The target is a helix-turn-helix transcriptional regulator from Actinomycetota.

Target sequence: MSFRRRPVFMIGIAAELIGVHPQTLRMYEQKGLLKPRKSIKNTRLYSQEDIELGQQIQYLTQELGLNLAGVKKILELEKKVAKLEEENRKLAAELKTRETEYRRGIMEVHRSYKRELVVVPRAELARHSRREASRKKTGSTDVISGDGKEDTQES

Starting binder: SPEEEYFQRMFRKIRRYLRREYKKTDDPDKKRKIEEALRLIERSLRRGEALKNYEKVGELTLEL

Folding the sequences together gives this model.
Amino acid sequence: MSFRRRPVFMIGIAAELIGVHPQTLRMYEQKGLLKPRKSIKNTRLYSQEDIELGQQIQYLTQELGLNLAGVKKILELEKKVAKLEEENRKLAAELKTRETEYRRGIMEVHRSYKRELVVVPRAELARHSRREASRKKTGSTDVISGDGKEDTQES
Amino acid sequence: SPEEEYFQRMFRKIRRYLRREYKKTDDPDKKRKIEEALRLIERSLRRGEALKNYEKVGELTLEL
């Protein structure tokens, strides 16, 4: 599926890419730090992801001086962080969807109230697209606003 | 691109490995396969096509 996960390289090339001896890669596998896939002929094949993981292990041991138990713990913690970050993204997206639906519902309620106020009060007001001479007594004025389209007039 | 640069570094390491294997082997069939992989690697580095060609490089080296 992803080109990064396709098993492509045998141990000799994988070891060169990582910068370790091949027997070091076998030790990483034995310790459960690296799990290359095996071909039908039982040959270990390393993907790009396996190479990157091996490079990380080599960096943690050689540049940071961690033993393999420490490396294993760091890798476990990184998995937990990635999982928590994914869960956080999912929760944030769901919250945003729920907020959008809630705001839509509030807007529908506001539109409903505006329509009812404009329609119901035979004496209102809210618009002005009528000759208010009929309803307003002497000296009355046109009504303002123009918020809702269904607010035009009734009445 | 950052991905192409990553694969170019990968190809330079594979090139170094294959050159060493070429000197160590006496098997003419293995030498010929290494030469084919090296030609593809060199062409890919010149043209900025390491990402495009890395699986084919892997396939060429499966029998080494």
């Amino acid at each position: 599926m992803s080109f990064r996960r396709r098993p492509v390289f045998m141990i000799g090339i994988a070891a060169e890419l990582i910068g370790v001896h091949p027997q070091t890669l076998r030790m990483y596998e034995q310790k459960g730090l690296l799990k290359p896939r095996k071909s039908i002929k039982n040959t270990r094949l390393y993907s790009q992801e396996d190479i990157e993981l091996g490079q990380q292990i080599q960096y943690l041991t050689q540049e940071l001086g961690l033993n393999l138990a420490g490396v294993k713990k760091i890798l476990e913690l990184e998995k937990k962080v990635a999982k928590l970050e994914e869960e956080n993204r999912k929760l944030a997206a769901e919250l945003k969807t729920r907020e959008t639906e809630y705001r839509r519902g509030i807007m529908e309620v506001h539109r409903s109230y505006k329509r009812e106020l404009v329609v119901v009060p035979r004496a209102e007001l809210a618009r002005h697209s009528r000759r208010e001479a009929s309803r307003k007594k002497t000296g009355s004025t046109d009504v303002i606003s123009g918020d809702g389209k269904e607010d035009t007039q009734e009445s | 691109s950052p991905e192409e640069e990553y694969f170019q570094r990968m190809f330079r390491k594979i090139r170094r490995y294959l050159r060493r294997e070429y000197k160590k082997t006496d098997d003419p069939d293995k030498k010929r396969k290494i030469e084919e992989a090296l030609r593809l690697i060199e062409r890919s580095l010149r043209r900025g096509e390491a990402l495009k060609n890395y699986e084919k490089v892997g396939e060429l080296t499966l029998e080494l």

All structures and effects on binding described here are computed predictions, not measurements.

The first variant makes the edit G58A in the binder's third helix, where glycine only grazes the target's V8 and F9. The modelled interface improves greatly, and this variant becomes the incumbent, the design on which further edits are made. The new methyl group rests against target F3, V8 and F9. Elsewhere, binder Y6 gains hydrogen bonds to target Q48 and Q55, and binder Y54 gains one to Q48, while some packing on target F9 and Q48 is lost. Alanine probably fills a small hydrophobic gap, and it may also steady the helix.

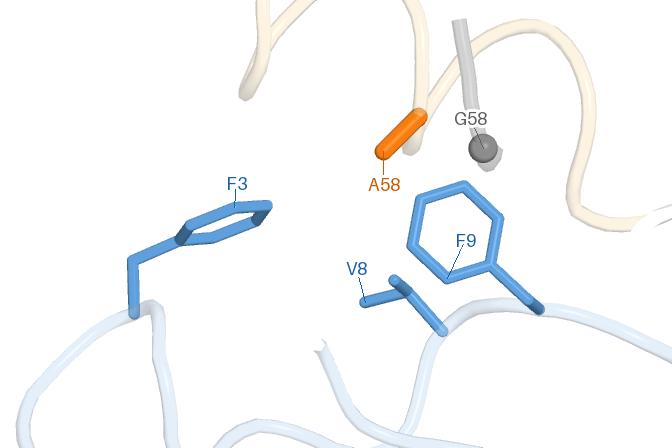
G58A beside target F3, V8 and F9, with the old side chain in gray, the new one in orange and target residues in blue. In every panel, a dashed line is a polar contact in that particular model; some don't hold up in repeat predictions, and the text doesn't count them.

The next variant combines M10I, Y54K and A58G. In the incumbent, M10 in the first helix lies against target L17, Y54 contacts target F3, F9 and Q48, and A58 meets target F3, V8 and F9. Together the edits are predicted to weaken binding sharply, and they are dropped. The binder can no longer be placed reliably on the target. Removing both an aromatic ring and the methyl plausibly strips the hydrophobic patch of its partners, though no single edit can be blamed.

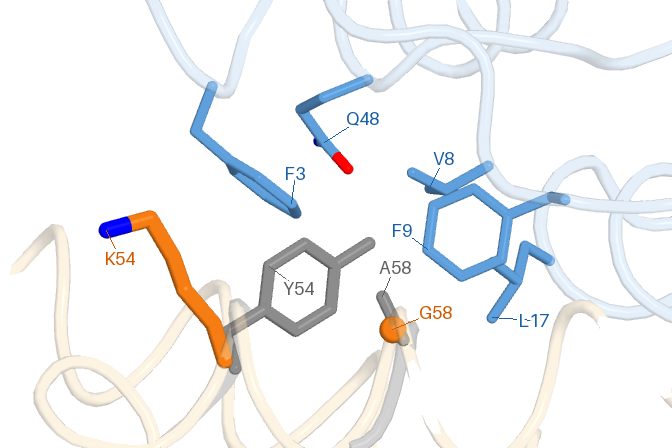
Y54K and A58G, overlaid on the incumbent's pose, with target F3, V8, F9, L17 and Q48.

Y6L, E55Q and L64M come as a set. Binder Y6 hydrogen-bonds to target Q48 and Q55, binder E55 touches target F3 and forms a salt bridge with R6, and the binder's terminal L64 brushes target M10. The modelled interface deteriorates badly, leaving no dependable binding arrangement. Leucine cannot make the tyrosine's hydrogen bonds and glutamine lacks the glutamate's charge, so either loss could matter, but their effects are not separated here.

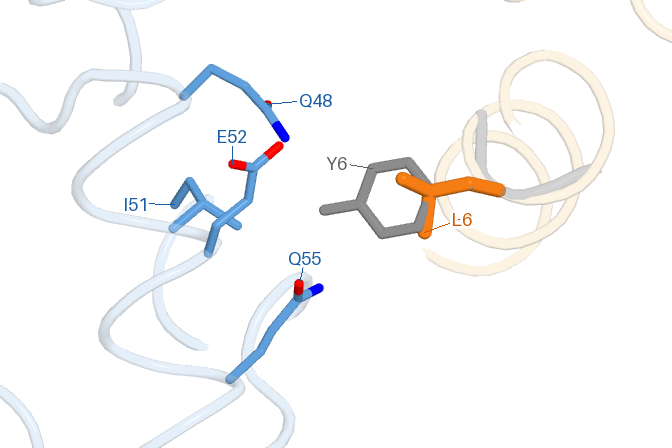
Y6L, superimposed on the incumbent's pose, near target Q48, I51, E52 and Q55.

A58D puts a carboxylate where the binder's alanine nestles among target F3, V8 and F9. This is expected to hurt a great deal, and A58 stays. The variant's position on the target is uncertain. A likely reason is that aspartate is both larger and charged: burying it among nonpolar side chains means giving up its surrounding water with little in return.

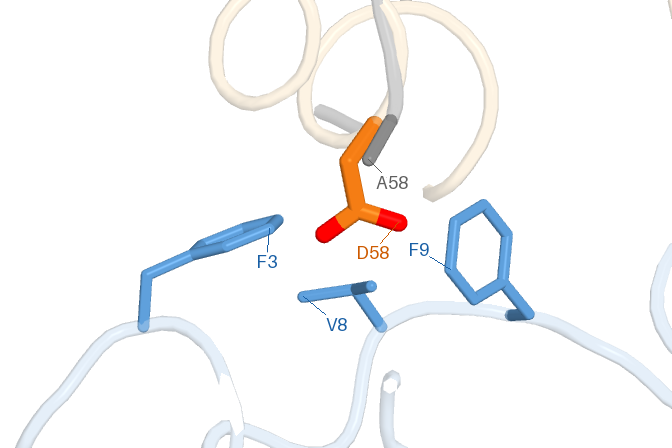
A58D, laid onto the incumbent's pose, among target F3, V8 and F9.

In the binder's first helix, I14R replaces an isoleucine that leans on target L17. The edit is predicted to weaken binding severely, and no trustworthy pose emerges. Isoleucine and leucine make a compact, water-excluding contact, and a long, charged arginine probably suits that setting in neither shape nor polarity.

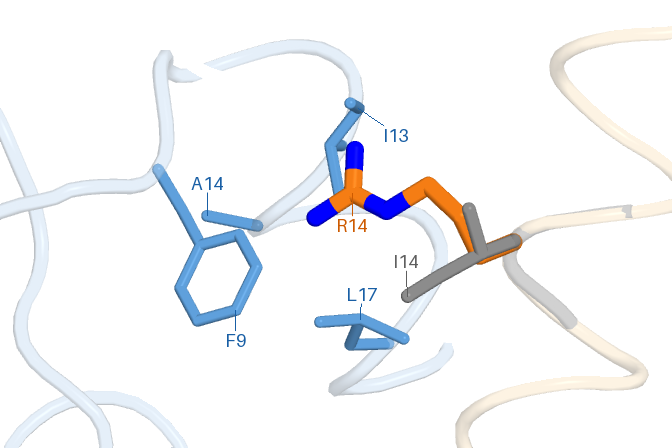
I14R, overlaid on the incumbent's pose, with target F9, I13, A14 and L17.

L64Y changes the loop residue at the binder's end, where leucine makes only glancing contact with target M10. The modelled interface deteriorates, so the incumbent stands. The tyrosine does settle against target I13, and the contacts do not explain the decline. Gaining a contact is not enough to make a design better.

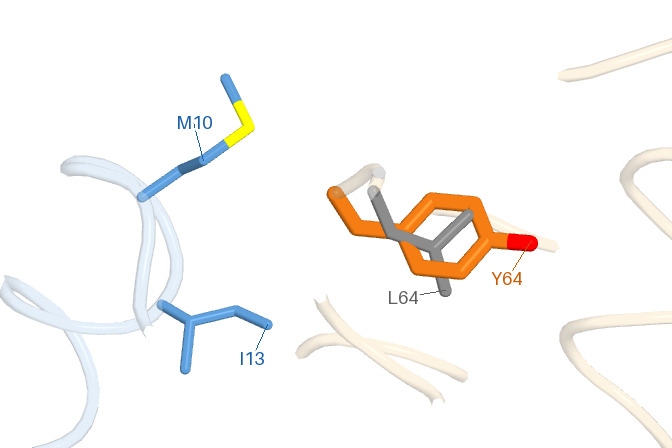
L64Y with target M10 and I13.

One position earlier, E63D shortens an acidic side chain of the third helix that likewise only skims target M10. The edit is expected to hurt substantially. D63 still skims that methionine, but other contacts shift: binder E55 and A58 lose their packing against target F3, and binder E59 loses its salt bridge to target R6. Meanwhile binder M10 and I14 pick up target F9 and I13, respectively. Aspartate favors helices less than glutamate does, so it may disturb how the third helix sits.

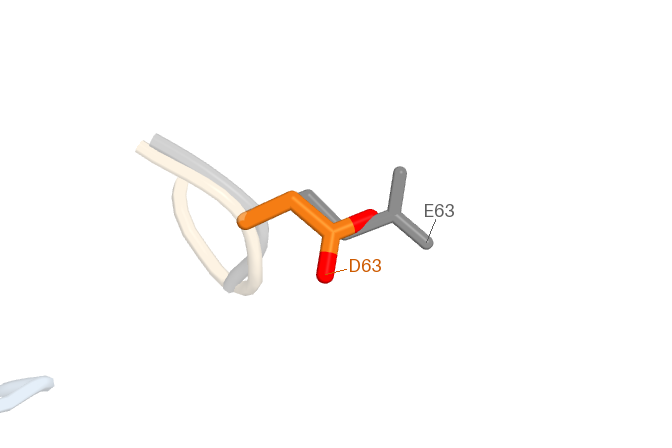
E63D, with the incumbent laid onto the variant's pose and no target residue near enough to draw.

Y54F removes just the hydroxyl from a binder tyrosine that lies against target F3, F9 and Q48 and hydrogen-bonds to Q48. Binding is predicted to weaken greatly, and the binder has no well-defined placement. Since phenylalanine keeps the ring, the result points to the hydroxyl. Tyrosine seems to suit this spot because it can serve both the target's aromatic residues and the polar glutamine beside them.

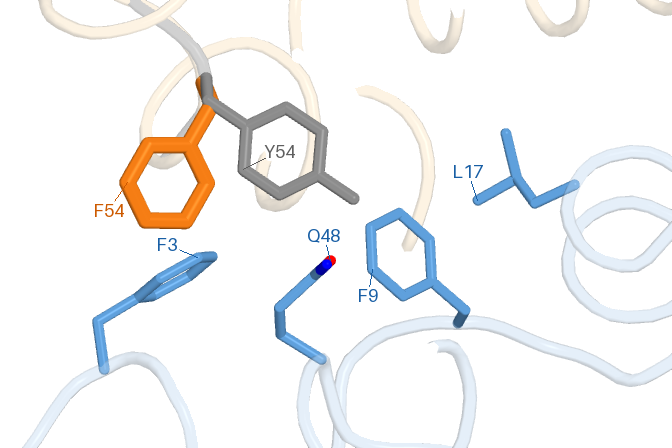
Y54F, superimposed on the incumbent's pose, with target F3, F9, L17 and Q48.

Another variant joins Y17H, E55W and L62W. Binder Y17 covers target G12, I13 and E16, binder E55 engages target F3 and R6, and binder L62 touches target V8. The modelled interface deteriorates drastically, to the point that new contacts cannot be assigned. Two bulky tryptophans may crowd the third helix's binding face, one of them also removes a charge, and histidine offers less surface than tyrosine. Any of these could contribute.

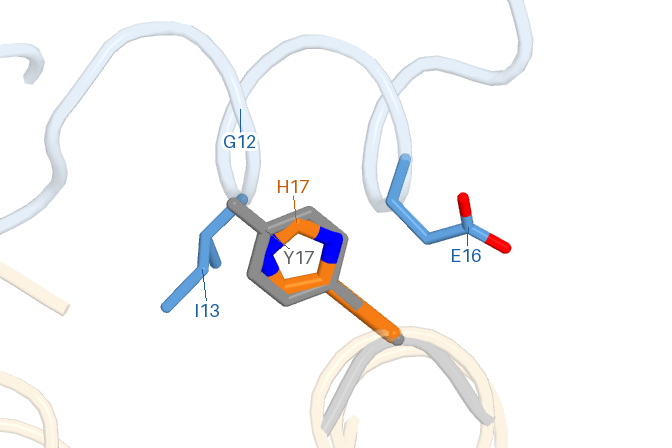
Y17H beside target G12, I13 and E16.

L64I returns to the terminal binder leucine that brushes target M10 and swaps it for its isomer. This edit is expected to help, and it joins G58A in the new incumbent. I64 has no persistent contact with the target, so the contacts offer no explanation for the gain.

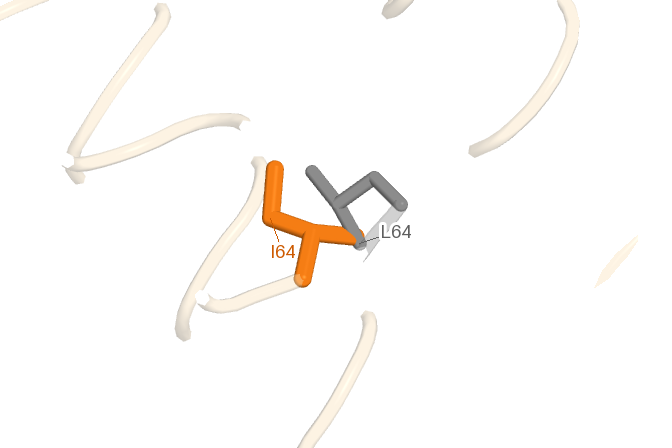
L64I, with no target residue close enough to be shown.

E55T alters, on its own, the binder glutamate that rests on target F3 and pairs with target R6. It is predicted to weaken binding by a wide margin, and the variant finds no reliable pose. Threonine is short, uncharged and branched close to the backbone, which is unfavorable in a helix. Loss of charge, poorer packing or a less stable helix could each be responsible.

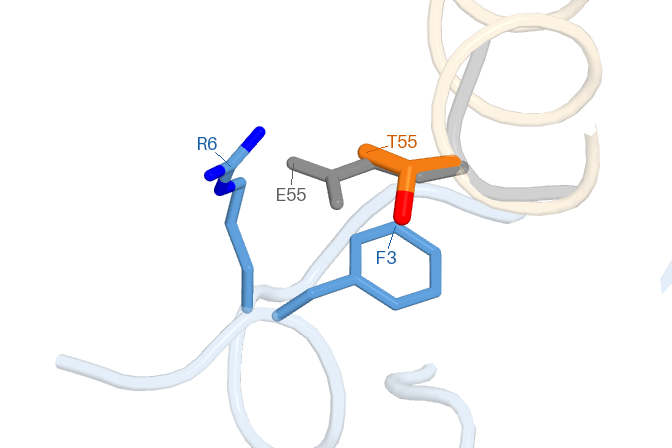
E55T, laid onto the incumbent's pose, with target F3 and R6.

F7Y, F11L and L51A change three binder residues together. In the incumbent, F7 just reaches target Q48, while F11 and L51 make no lasting target contact. The modelled interface improves, and all three edits pass into the incumbent. Y7 lightly touches target R4, Q48 and E52, and L11 and A51 still lack steady target partners. A hydroxyl may suit that polar rim, or the smaller side chains may adjust the binder's own packing, but the credit cannot be divided.

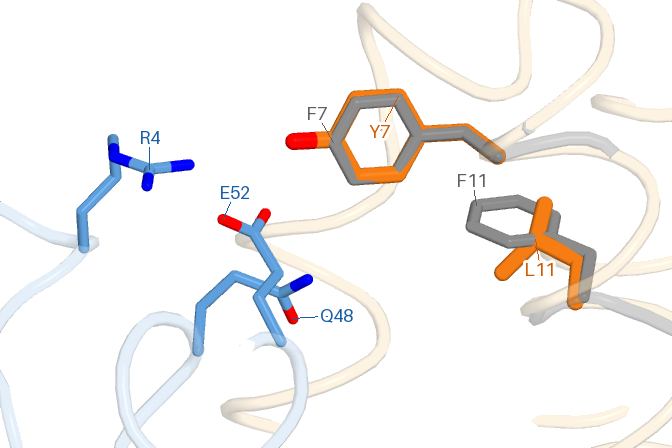
F7Y and F11L with target R4, Q48 and E52.

The following variant carries I14A, R16H and E55V. Binder I14 contacts target L17, binder R16 forms a salt bridge with target E16, and binder E55 meets target F3 and R6. The combination is expected to hurt severely, and where the binder sits becomes unclear. It shrinks a hydrophobic contact and gives up two charge pairs at once, so the damage may be spread over both binding helices.

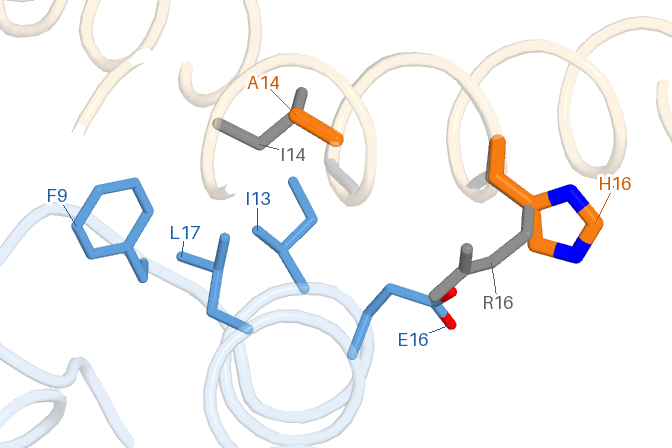
R16H and I14A, overlaid on the incumbent's pose, with target F9, I13, E16 and L17.

E55D shortens the binder side chain that touches target F3 and bridges to target R6, keeping its charge. Predicted binding is essentially unchanged, and the incumbent retains E55. D55 still lies against F3 but no longer makes the salt bridge, so that particular bridge appears dispensable. Set beside E55T, this suggests that a negative charge near R6, or the absence of threonine's branched shape, matters more than direct pairing.

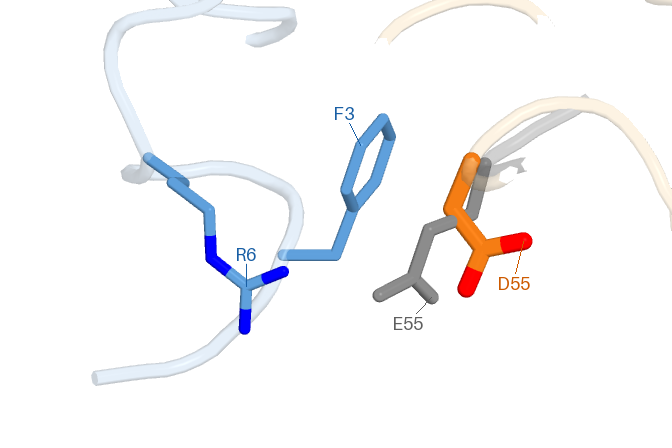
E55D next to target F3 and R6.

T61N exchanges one polar residue for another in the binder's third helix, where threonine sits against target I13. The modelled interface is about as good as before, and T61 is kept. N61 preserves the contact, while binder M10 gains packing on target Q55 and binder I14 on target I13. The position apparently does not depend on threonine's exact shape.

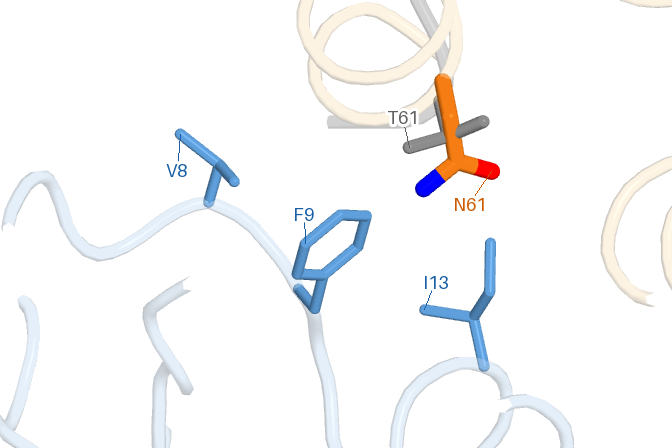
T61N with target V8, F9 and I13.

R16M, Y17F and T61S are tried together. Binder R16 pairs with target E16, binder Y17 spans target G12, I13 and E16, and binder T61 touches target I13. The set is expected neither to help nor to hurt, and it is not adopted. M16 only grazes target E16, F17 keeps target G12 and I13, and S61 makes faint contact with I13. The retained ring may supply most of what position 17 needs, and the incumbent's second salt bridge to E16, from R20, may make R16 expendable.

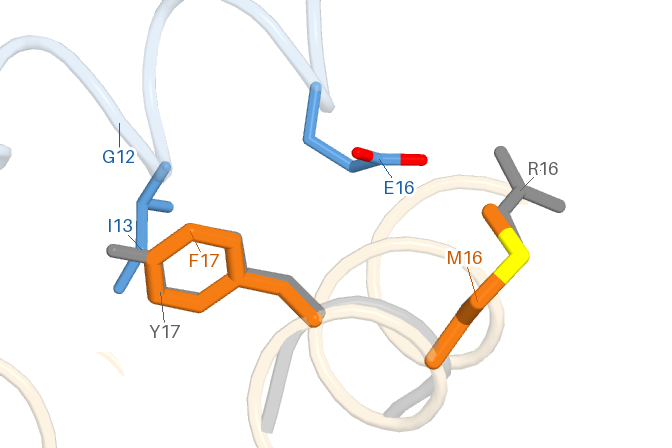
Y17F and R16M beside target G12, I13 and E16.

The best design overall carries G58A, L64I, F7Y, F11L and L51A. Its interface is modelled with confidence and is greatly improved over that of the starting binder.

Final binder: SPEEEYYQRMLRKIRRYLRREYKKTDDPDKKRKIEEALRLIERSLRRGEAAKNYEKVAELTLEI

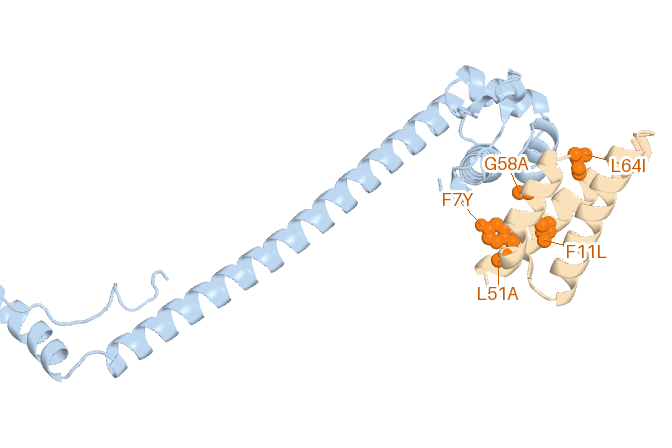
The whole final complex, with the target in pale blue, the binder in pale orange and side chains that differ from the start as orange spheres.

The predictions favor a binder whose third helix covers the target's hydrophobic F3, V8 and F9. Binder position 58 does best with alanine, far ahead of glycine or aspartate, and position 54 calls for tyrosine, with its hydroxyl reaching target Q48. On the first helix, the favored design sets hydrophobic M10 and I14 against target L17, an aromatic ring at 17 over target G12 and I13, and Y6 within hydrogen-bonding reach of target Q48 and Q55, although of these only I14 is tested alone. Binder position 55, near target R6, accepts either acidic residue.

There appears to be more freedom at binder positions 16 and 61, and gains can come from residues with little target contact, such as isoleucine at 64 or Y7, L11 and A51 as a group. The predictions argue against burying charge at binder positions 14 and 58, removing the hydroxyl at 54, and placing threonine at 55, aspartate at 63 or tyrosine at 64.